Minibinder variants against a Bacillales DUF664 domain-containing protein

A tryptophan was the most distinctive residue of the site on this target, a DUF664 domain-containing protein from Bacillales. It lay on a helix that also presented leucine, threonine and histidine side chains to a 67-residue minibinder. All structures and binding outcomes described here were computed, and none was measured.

Target sequence: MDVFVNQYDWIRRTRELLFRYCETMSQADYVKELEAFGGDSIRNLHVHVADCYRVWLGSRALGRSLPKITADSVNTVEEMRDIFRKTDDLLHEFLEEFKGKWEHTMHISFGEDDSAEISALWLYTHTVTHEFHHKGQIVKIGRQLGYIPLIRILSSLNEESAS

Starting binder sequence: QGFSRFARRNLRLFRVLDRPRRRIRRRAGGGDEALDNALVTAIPLIMRLAASIEDDDDFDAFVERLR

Two binder helices lay against the target. Each variant was made from, and compared with, the best design up to that point, called the reference.

Variant 1. Leu11 to Phe changed a residue of the binder's first helix that packed on the target's Ile118 and Trp122. Predicted binding deteriorated versus the reference, and no reliable complex emerged. The rigid ring may have been too bulky for the space that leucine filled.

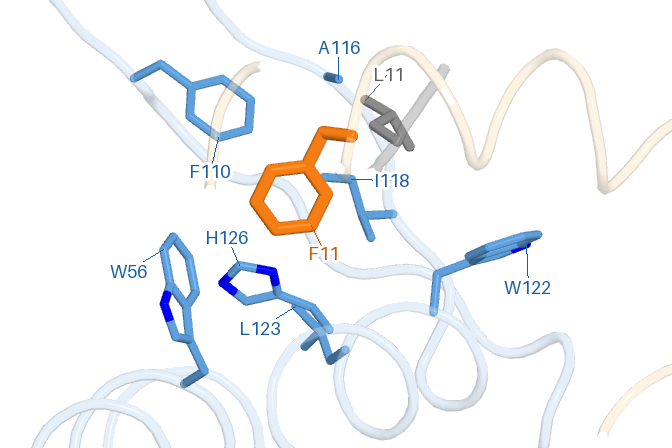
Leu11 to Phe near the target's Ile118 and Trp122, with the old side chain in gray, the new one in orange and target residues in blue. Each close-up shows one of several predicted models, with close polar atoms joined by dashes; the text goes by what most predictions agree on, which may be fewer bonds.

Variant 2. Asn10 to Gln was paired with Asn37 to Asp. Asn10, in the first helix, hydrogen-bonded to the target's His126 and Thr129, while Asn37, in the second, rested on its Val3. Once both were introduced, the modelled interaction weakened and the binder's placement became uncertain. Glutamine may have overshot the hydrogen-bond partners, or a charge may have been unwelcome beside valine; the two were not separated.

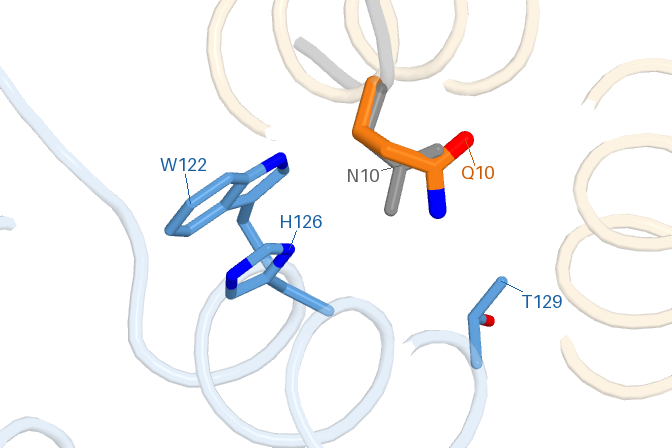
Asn10 to Gln, with the target's Trp122, His126 and Thr129.

Variant 3. Phe14 to Tyr and Arg22 to Tyr both altered the first helix. Phe14 lay against the target's Leu121, Trp122 and Thr125, and Arg22 only grazed its Glu103. The binder was predicted to underperform the reference and had no dependable pose. A hydroxyl in the largely nonpolar patch around position 14 was a plausible cost, although Tyr22 could also have contributed.

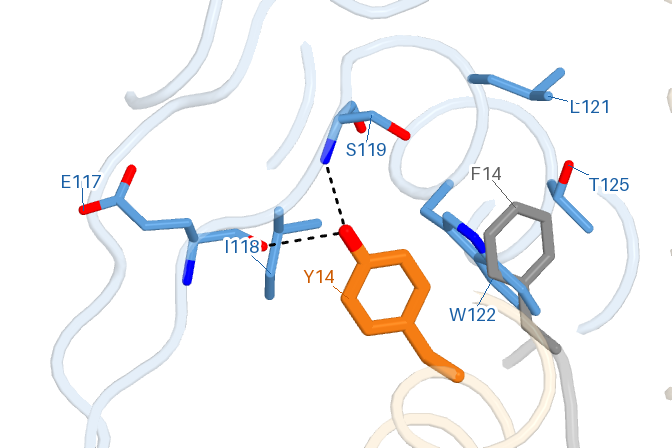
Phe14 to Tyr, with the target's Leu121, Trp122 and Thr125.

Variant 4. Val40 to Ile enlarged a second-helix residue that touched the target's Phe4. Predicted binding improved, and this variant became the reference. Ile40 kept that contact, and its extra carbon probably fitted the ring more snugly. Elsewhere, the binder's Arg25 gained a salt bridge to the target's Glu103, while Leu11 lost touch with the target's Ile118.

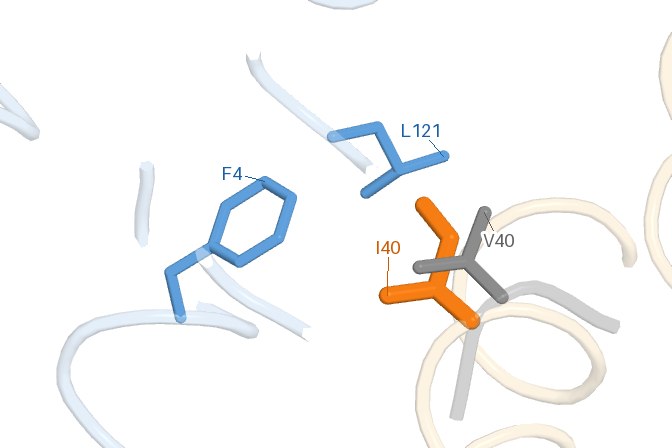
Val40 to Ile, with the target's Phe4 and Leu121.

Variant 5. Arg25 to Tyr replaced the first-helix arginine that now paired with the target's Glu103. With tyrosine in place, the computed interaction weakened, and no trustworthy pose remained. A neutral ring could not supply the positive charge, which suggested that the salt bridge was useful.

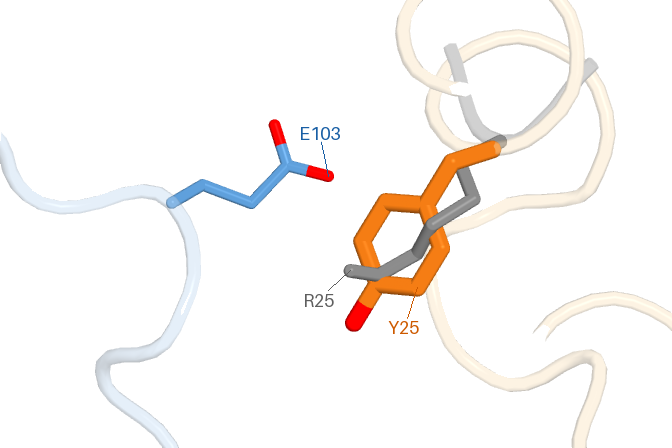
Arg25 to Tyr, with the target's Glu103.

Variant 6. Arg48 to Val shortened a second-helix residue that lay on the target's Phe132 and Glu160 and formed a salt bridge with the latter. The variant fell behind the reference in the prediction, with no well-defined binding position. Valine could not pair with glutamate and may have been too short to cover the phenylalanine.

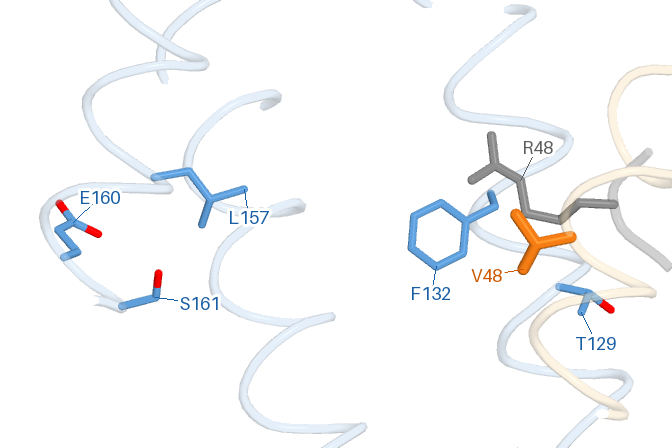
Arg48 to Val, with the target's Phe132 and Glu160.

Variant 7. Pro44 to Leu altered a residue within the second helix that packed on the target's Thr125. Predicted binding improved greatly, and the new reference carried both Ile40 and Leu44. Leucine reached the target's Gln7, and the binder's Phe3 gained contacts with the target's Ile108 and Ser115 and a backbone hydrogen bond to its Asp114. The binder's Phe14 and Met47 drew away from the target's Thr125 and Thr129, respectively. Leucine probably helped both by reaching farther and by restoring the helical backbone hydrogen bond that proline cannot donate.

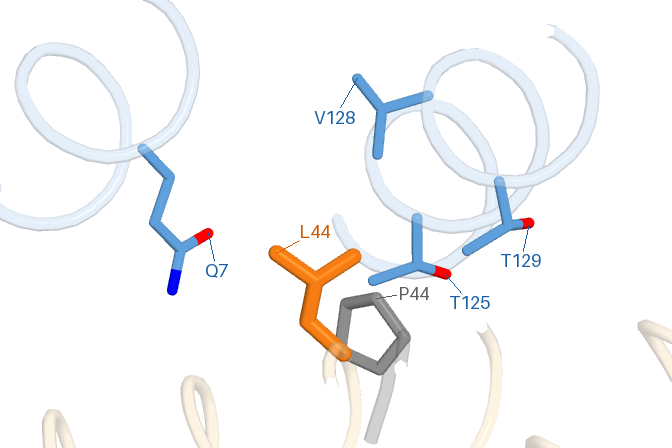
Pro44 to Leu, with the target's Gln7, Thr125 and Val128.

Variant 8. Arg48 to Ile replaced an arginine that, in this reference, touched only the target's Phe132. After the replacement, the modelled interaction was essentially unaltered, and the reference was retained. Ile48 also packed on Phe132, and Leu44 gained the target's Val128, while Phe3 left the target's Ile108 and Ser115. With no salt bridge to lose, isoleucine apparently stood in adequately for arginine's hydrocarbon stem.

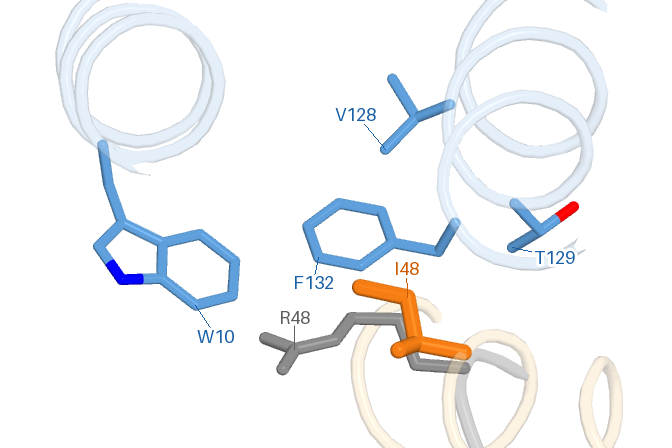
Arg48 to Ile, with the target's Val128, Thr129 and Phe132.

Variant 9. Phe14 to Met exchanged the ring that rested on the target's Leu121 and Trp122 for a flexible chain. The binder was predicted to do worse than the reference. Met14 kept both partners and added the target's Thr125, and the binder's Asn10 and Leu11 also gained contacts, but its Arg15 lost a hydrogen bond to the backbone of the target's Glu117. A flat, rigid ring probably suited this patch better, even though methionine touched more of it.

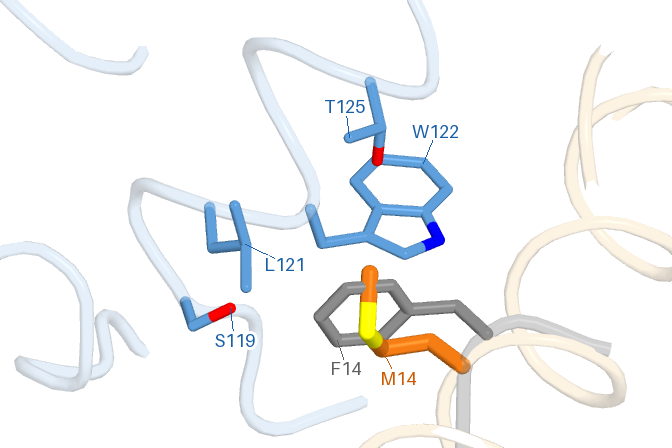
Phe14 to Met, with the target's Leu121, Trp122 and Thr125.

Variant 10. Arg15 to Leu was combined with Arg48 to Glu. Arg15, in the first helix, hydrogen-bonded to the backbone of the target's Glu117, and Arg48 covered its Phe132. Predicted binding deteriorated sharply. Leu15 made no lasting contact, Glu48 stayed on Phe132, and Phe3 lost its hold on the target's Ile108 and its hydrogen bond to Asp114. Either the missing Arg15 bond or the new negative charge could have been responsible.

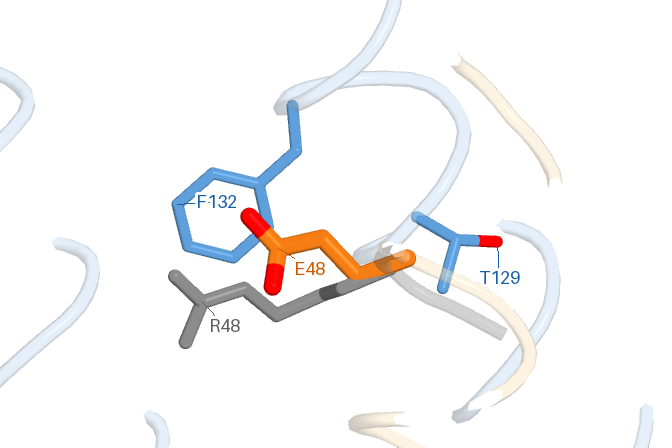
Arg48 to Glu, with the target's Thr129 and Phe132.

Variant 11. Phe3 to Tyr added a hydroxyl to a residue in the binder's N-terminal loop. Phe3 nestled among the target's Trp56, Ile108, Phe110 and residues 114 to 116, with a backbone hydrogen bond to Asp114. Once tyrosine was introduced, the predicted interaction weakened. Tyr3 moved away and touched only the target's His48, although the binder's Leu11 picked up the target's Phe110. The hydroxyl may have been poorly accommodated in the original, mostly nonpolar pocket.

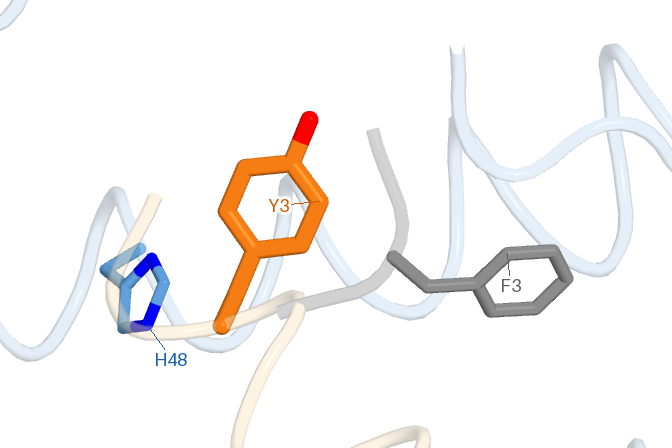
Phe3 to Tyr beside the target's His48, with the old binder superimposed on the new pose.

Variant 12. Phe3 to Trp put a larger ring in place of the same pocket-bound phenylalanine. The binder was predicted to perform like the reference, which was kept. Trp3 shifted onto the target's His48 and Val55 while still touching its Trp56. This alternative nonpolar packing seemed to compensate for the contacts given up.

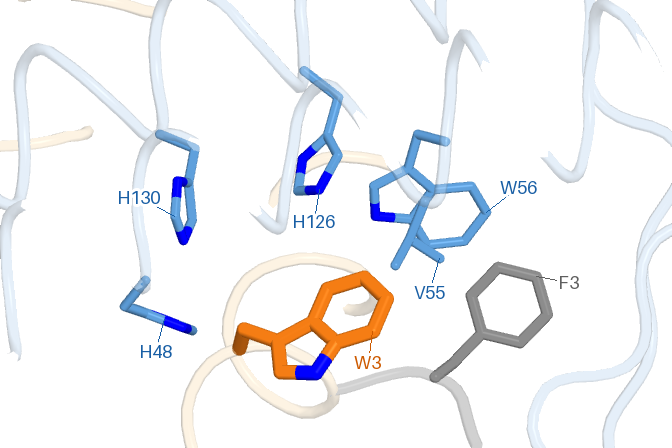
Phe3 to Trp near the target's His48, Val55 and Trp56, with the old binder superimposed on the new pose.

Variant 13. Arg27 to Ala accompanied Arg48 to Ile. Arg27, in the first helix, had no regular partner on the target, while Arg48 lay on its Phe132. Predicted binding held steady, and neither replacement was carried forward. Ala27 stayed clear of the target, Ile48 kept Phe132, and Leu44 again reached the target's Val128. Phe3 moved toward the target's His48 and Cys52. Since Ile48 alone had also been neutral, Arg27 appeared dispensable.

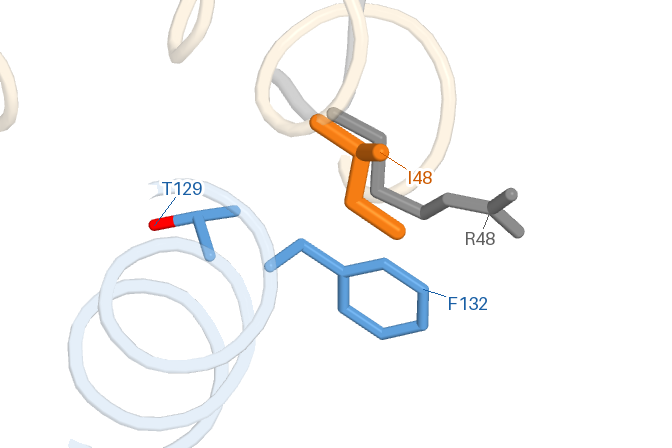
Arg48 to Ile, with the target's Thr129 and Phe132.

Variant 14. Phe14 to Leu was made together with Ile40 to Phe. Phe14 touched the target's Leu121 and Trp122, and Ile40 its Phe4 and Leu121. With both introduced, the computed interaction weakened greatly. The new side chains kept the same partners, and only Arg15's hydrogen bond to the target's Glu117 was lost, so the contacts hardly explained a drop this large. Moving the ring from one helix to the other may have spoiled the fit around Leu121.

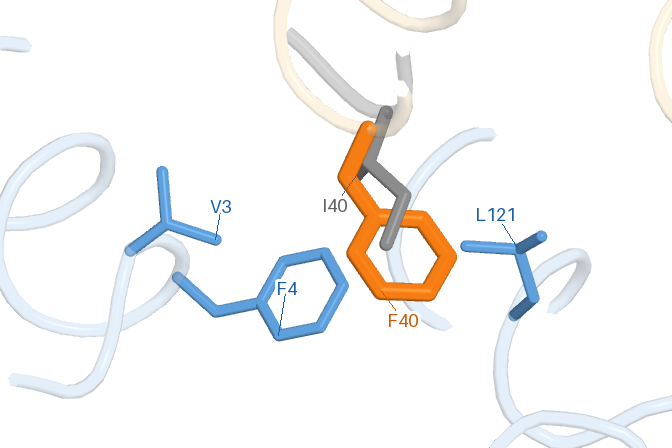
Ile40 to Phe, with the target's Val3, Phe4 and Leu121.

Variant 15. Arg48 to Glu, this time alone, reversed the charge lying against the target's Phe132. The binder was predicted to underperform the reference by a wide margin. Glu48 still touched the ring, while Phe3 lost the target's Ile108 and Ser115 and the hydrogen bond to its Asp114. Glutamate was thus enough for a drop like that of variant 10. Because isoleucine was tolerated, the likely problem was a negative charge against an aromatic surface, more than the absence of a positive one.

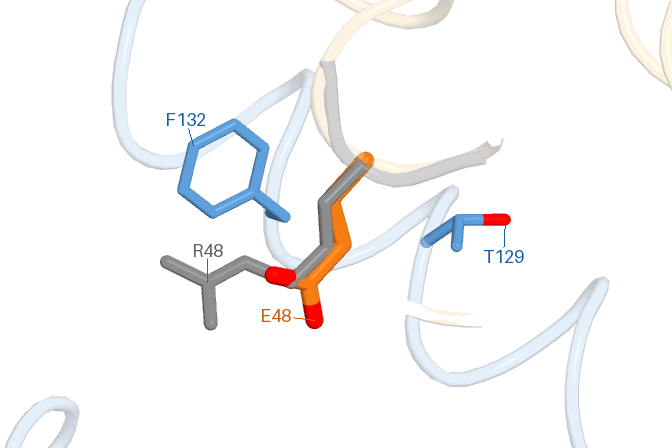
Arg48 to Glu, with the target's Thr129 and Phe132.

Variant 16. Phe6 to Arg replaced a first-helix ring that packed among the target's His126, Thr129, His130 and His133. Predicted binding deteriorated. Arg6 touched and hydrogen-bonded to His133 alone. The binder's Ala7 and Asn10 gained some packing, but Phe3 lost much of its pocket. A hydrogen bond apparently could not make up for the broad contact between phenylalanine and the histidines.

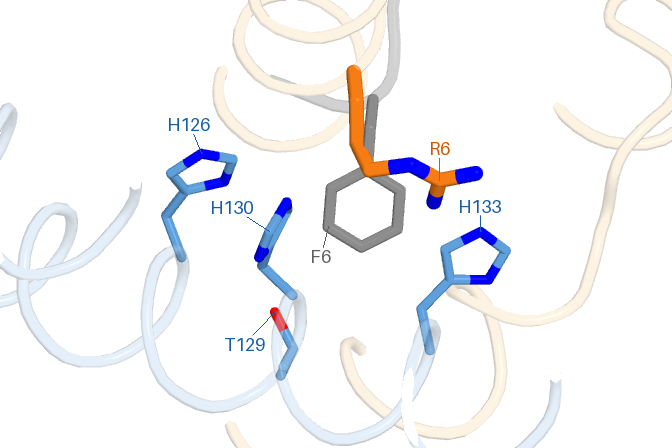
Phe6 to Arg, with the target's His126, Thr129, His130 and His133.

Variant 17. Pro20 to Leu was paired with Arg48 to Ile. Pro20 sat within the first helix with no consistent target contact, and Arg48 rested on the target's Phe132. Once both were introduced, the modelled interaction strengthened, and the variant became the reference. Leu20 made no steady contact either, Ile48 kept Phe132, and Leu44 gained the target's Val128, while Phe3 lost the target's Ile108 and Asp114. Ile48 alone had been neutral, so Leu20 seemed to make the difference, at least in this combination, perhaps by regularizing the helix.

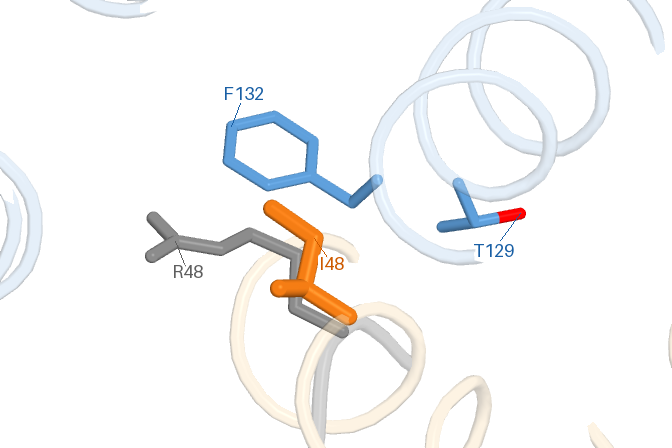
Arg48 to Ile, with the target's Thr129 and Phe132.

Variant 17 was the best design overall. It carried Pro20 to Leu, Val40 to Ile, Pro44 to Leu and Arg48 to Ile, had a confidently modelled interface, and was predicted to bind far better than the starting design.

Final binder sequence: QGFSRFARRNLRLFRVLDRLRRRIRRRAGGGDEALDNALITAILLIMILAASIEDDDDFDAFVERLR

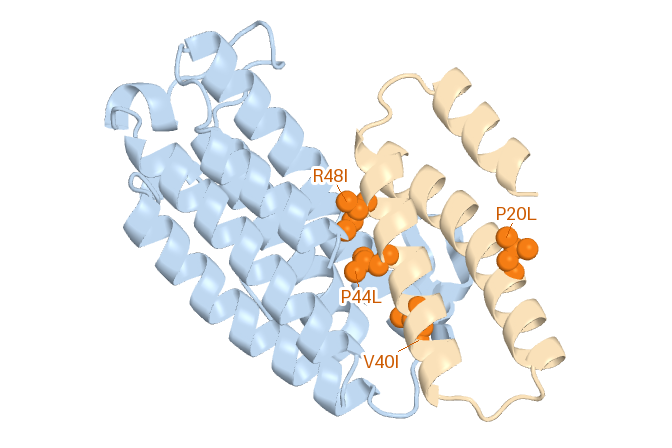
The whole final complex, with the target in pale blue, the binder in pale orange and the side chains that differ from the start as orange spheres.

For this target, the predictions favored closely fitted nonpolar side chains on both binder helices. In the first, these were Phe6 against the target's histidines, Leu11 on its Ile118 and Trp122, and Phe14 on its Leu121 and Trp122. In the second, they were Ile40 on the target's Phe4 and Leu121, Leu44 on its Gln7, Thr125 and Val128, and isoleucine or arginine at position 48 on its Phe132. Loop position 3 accepted phenylalanine or tryptophan. Among polar contacts, the predictions favored keeping Arg25 opposite the target's Glu103. The bonds from Asn10 to the target's His126 and Thr129 and from Arg15 to its Glu117 backbone also remained, though neither residue was replaced alone.

The predictions argued against proline within the helices, most clearly at position 44, and strongly against glutamate at position 48. They also disfavored valine at 48, tyrosine at 3 or 25, arginine at 6, phenylalanine at 11 and methionine at 14.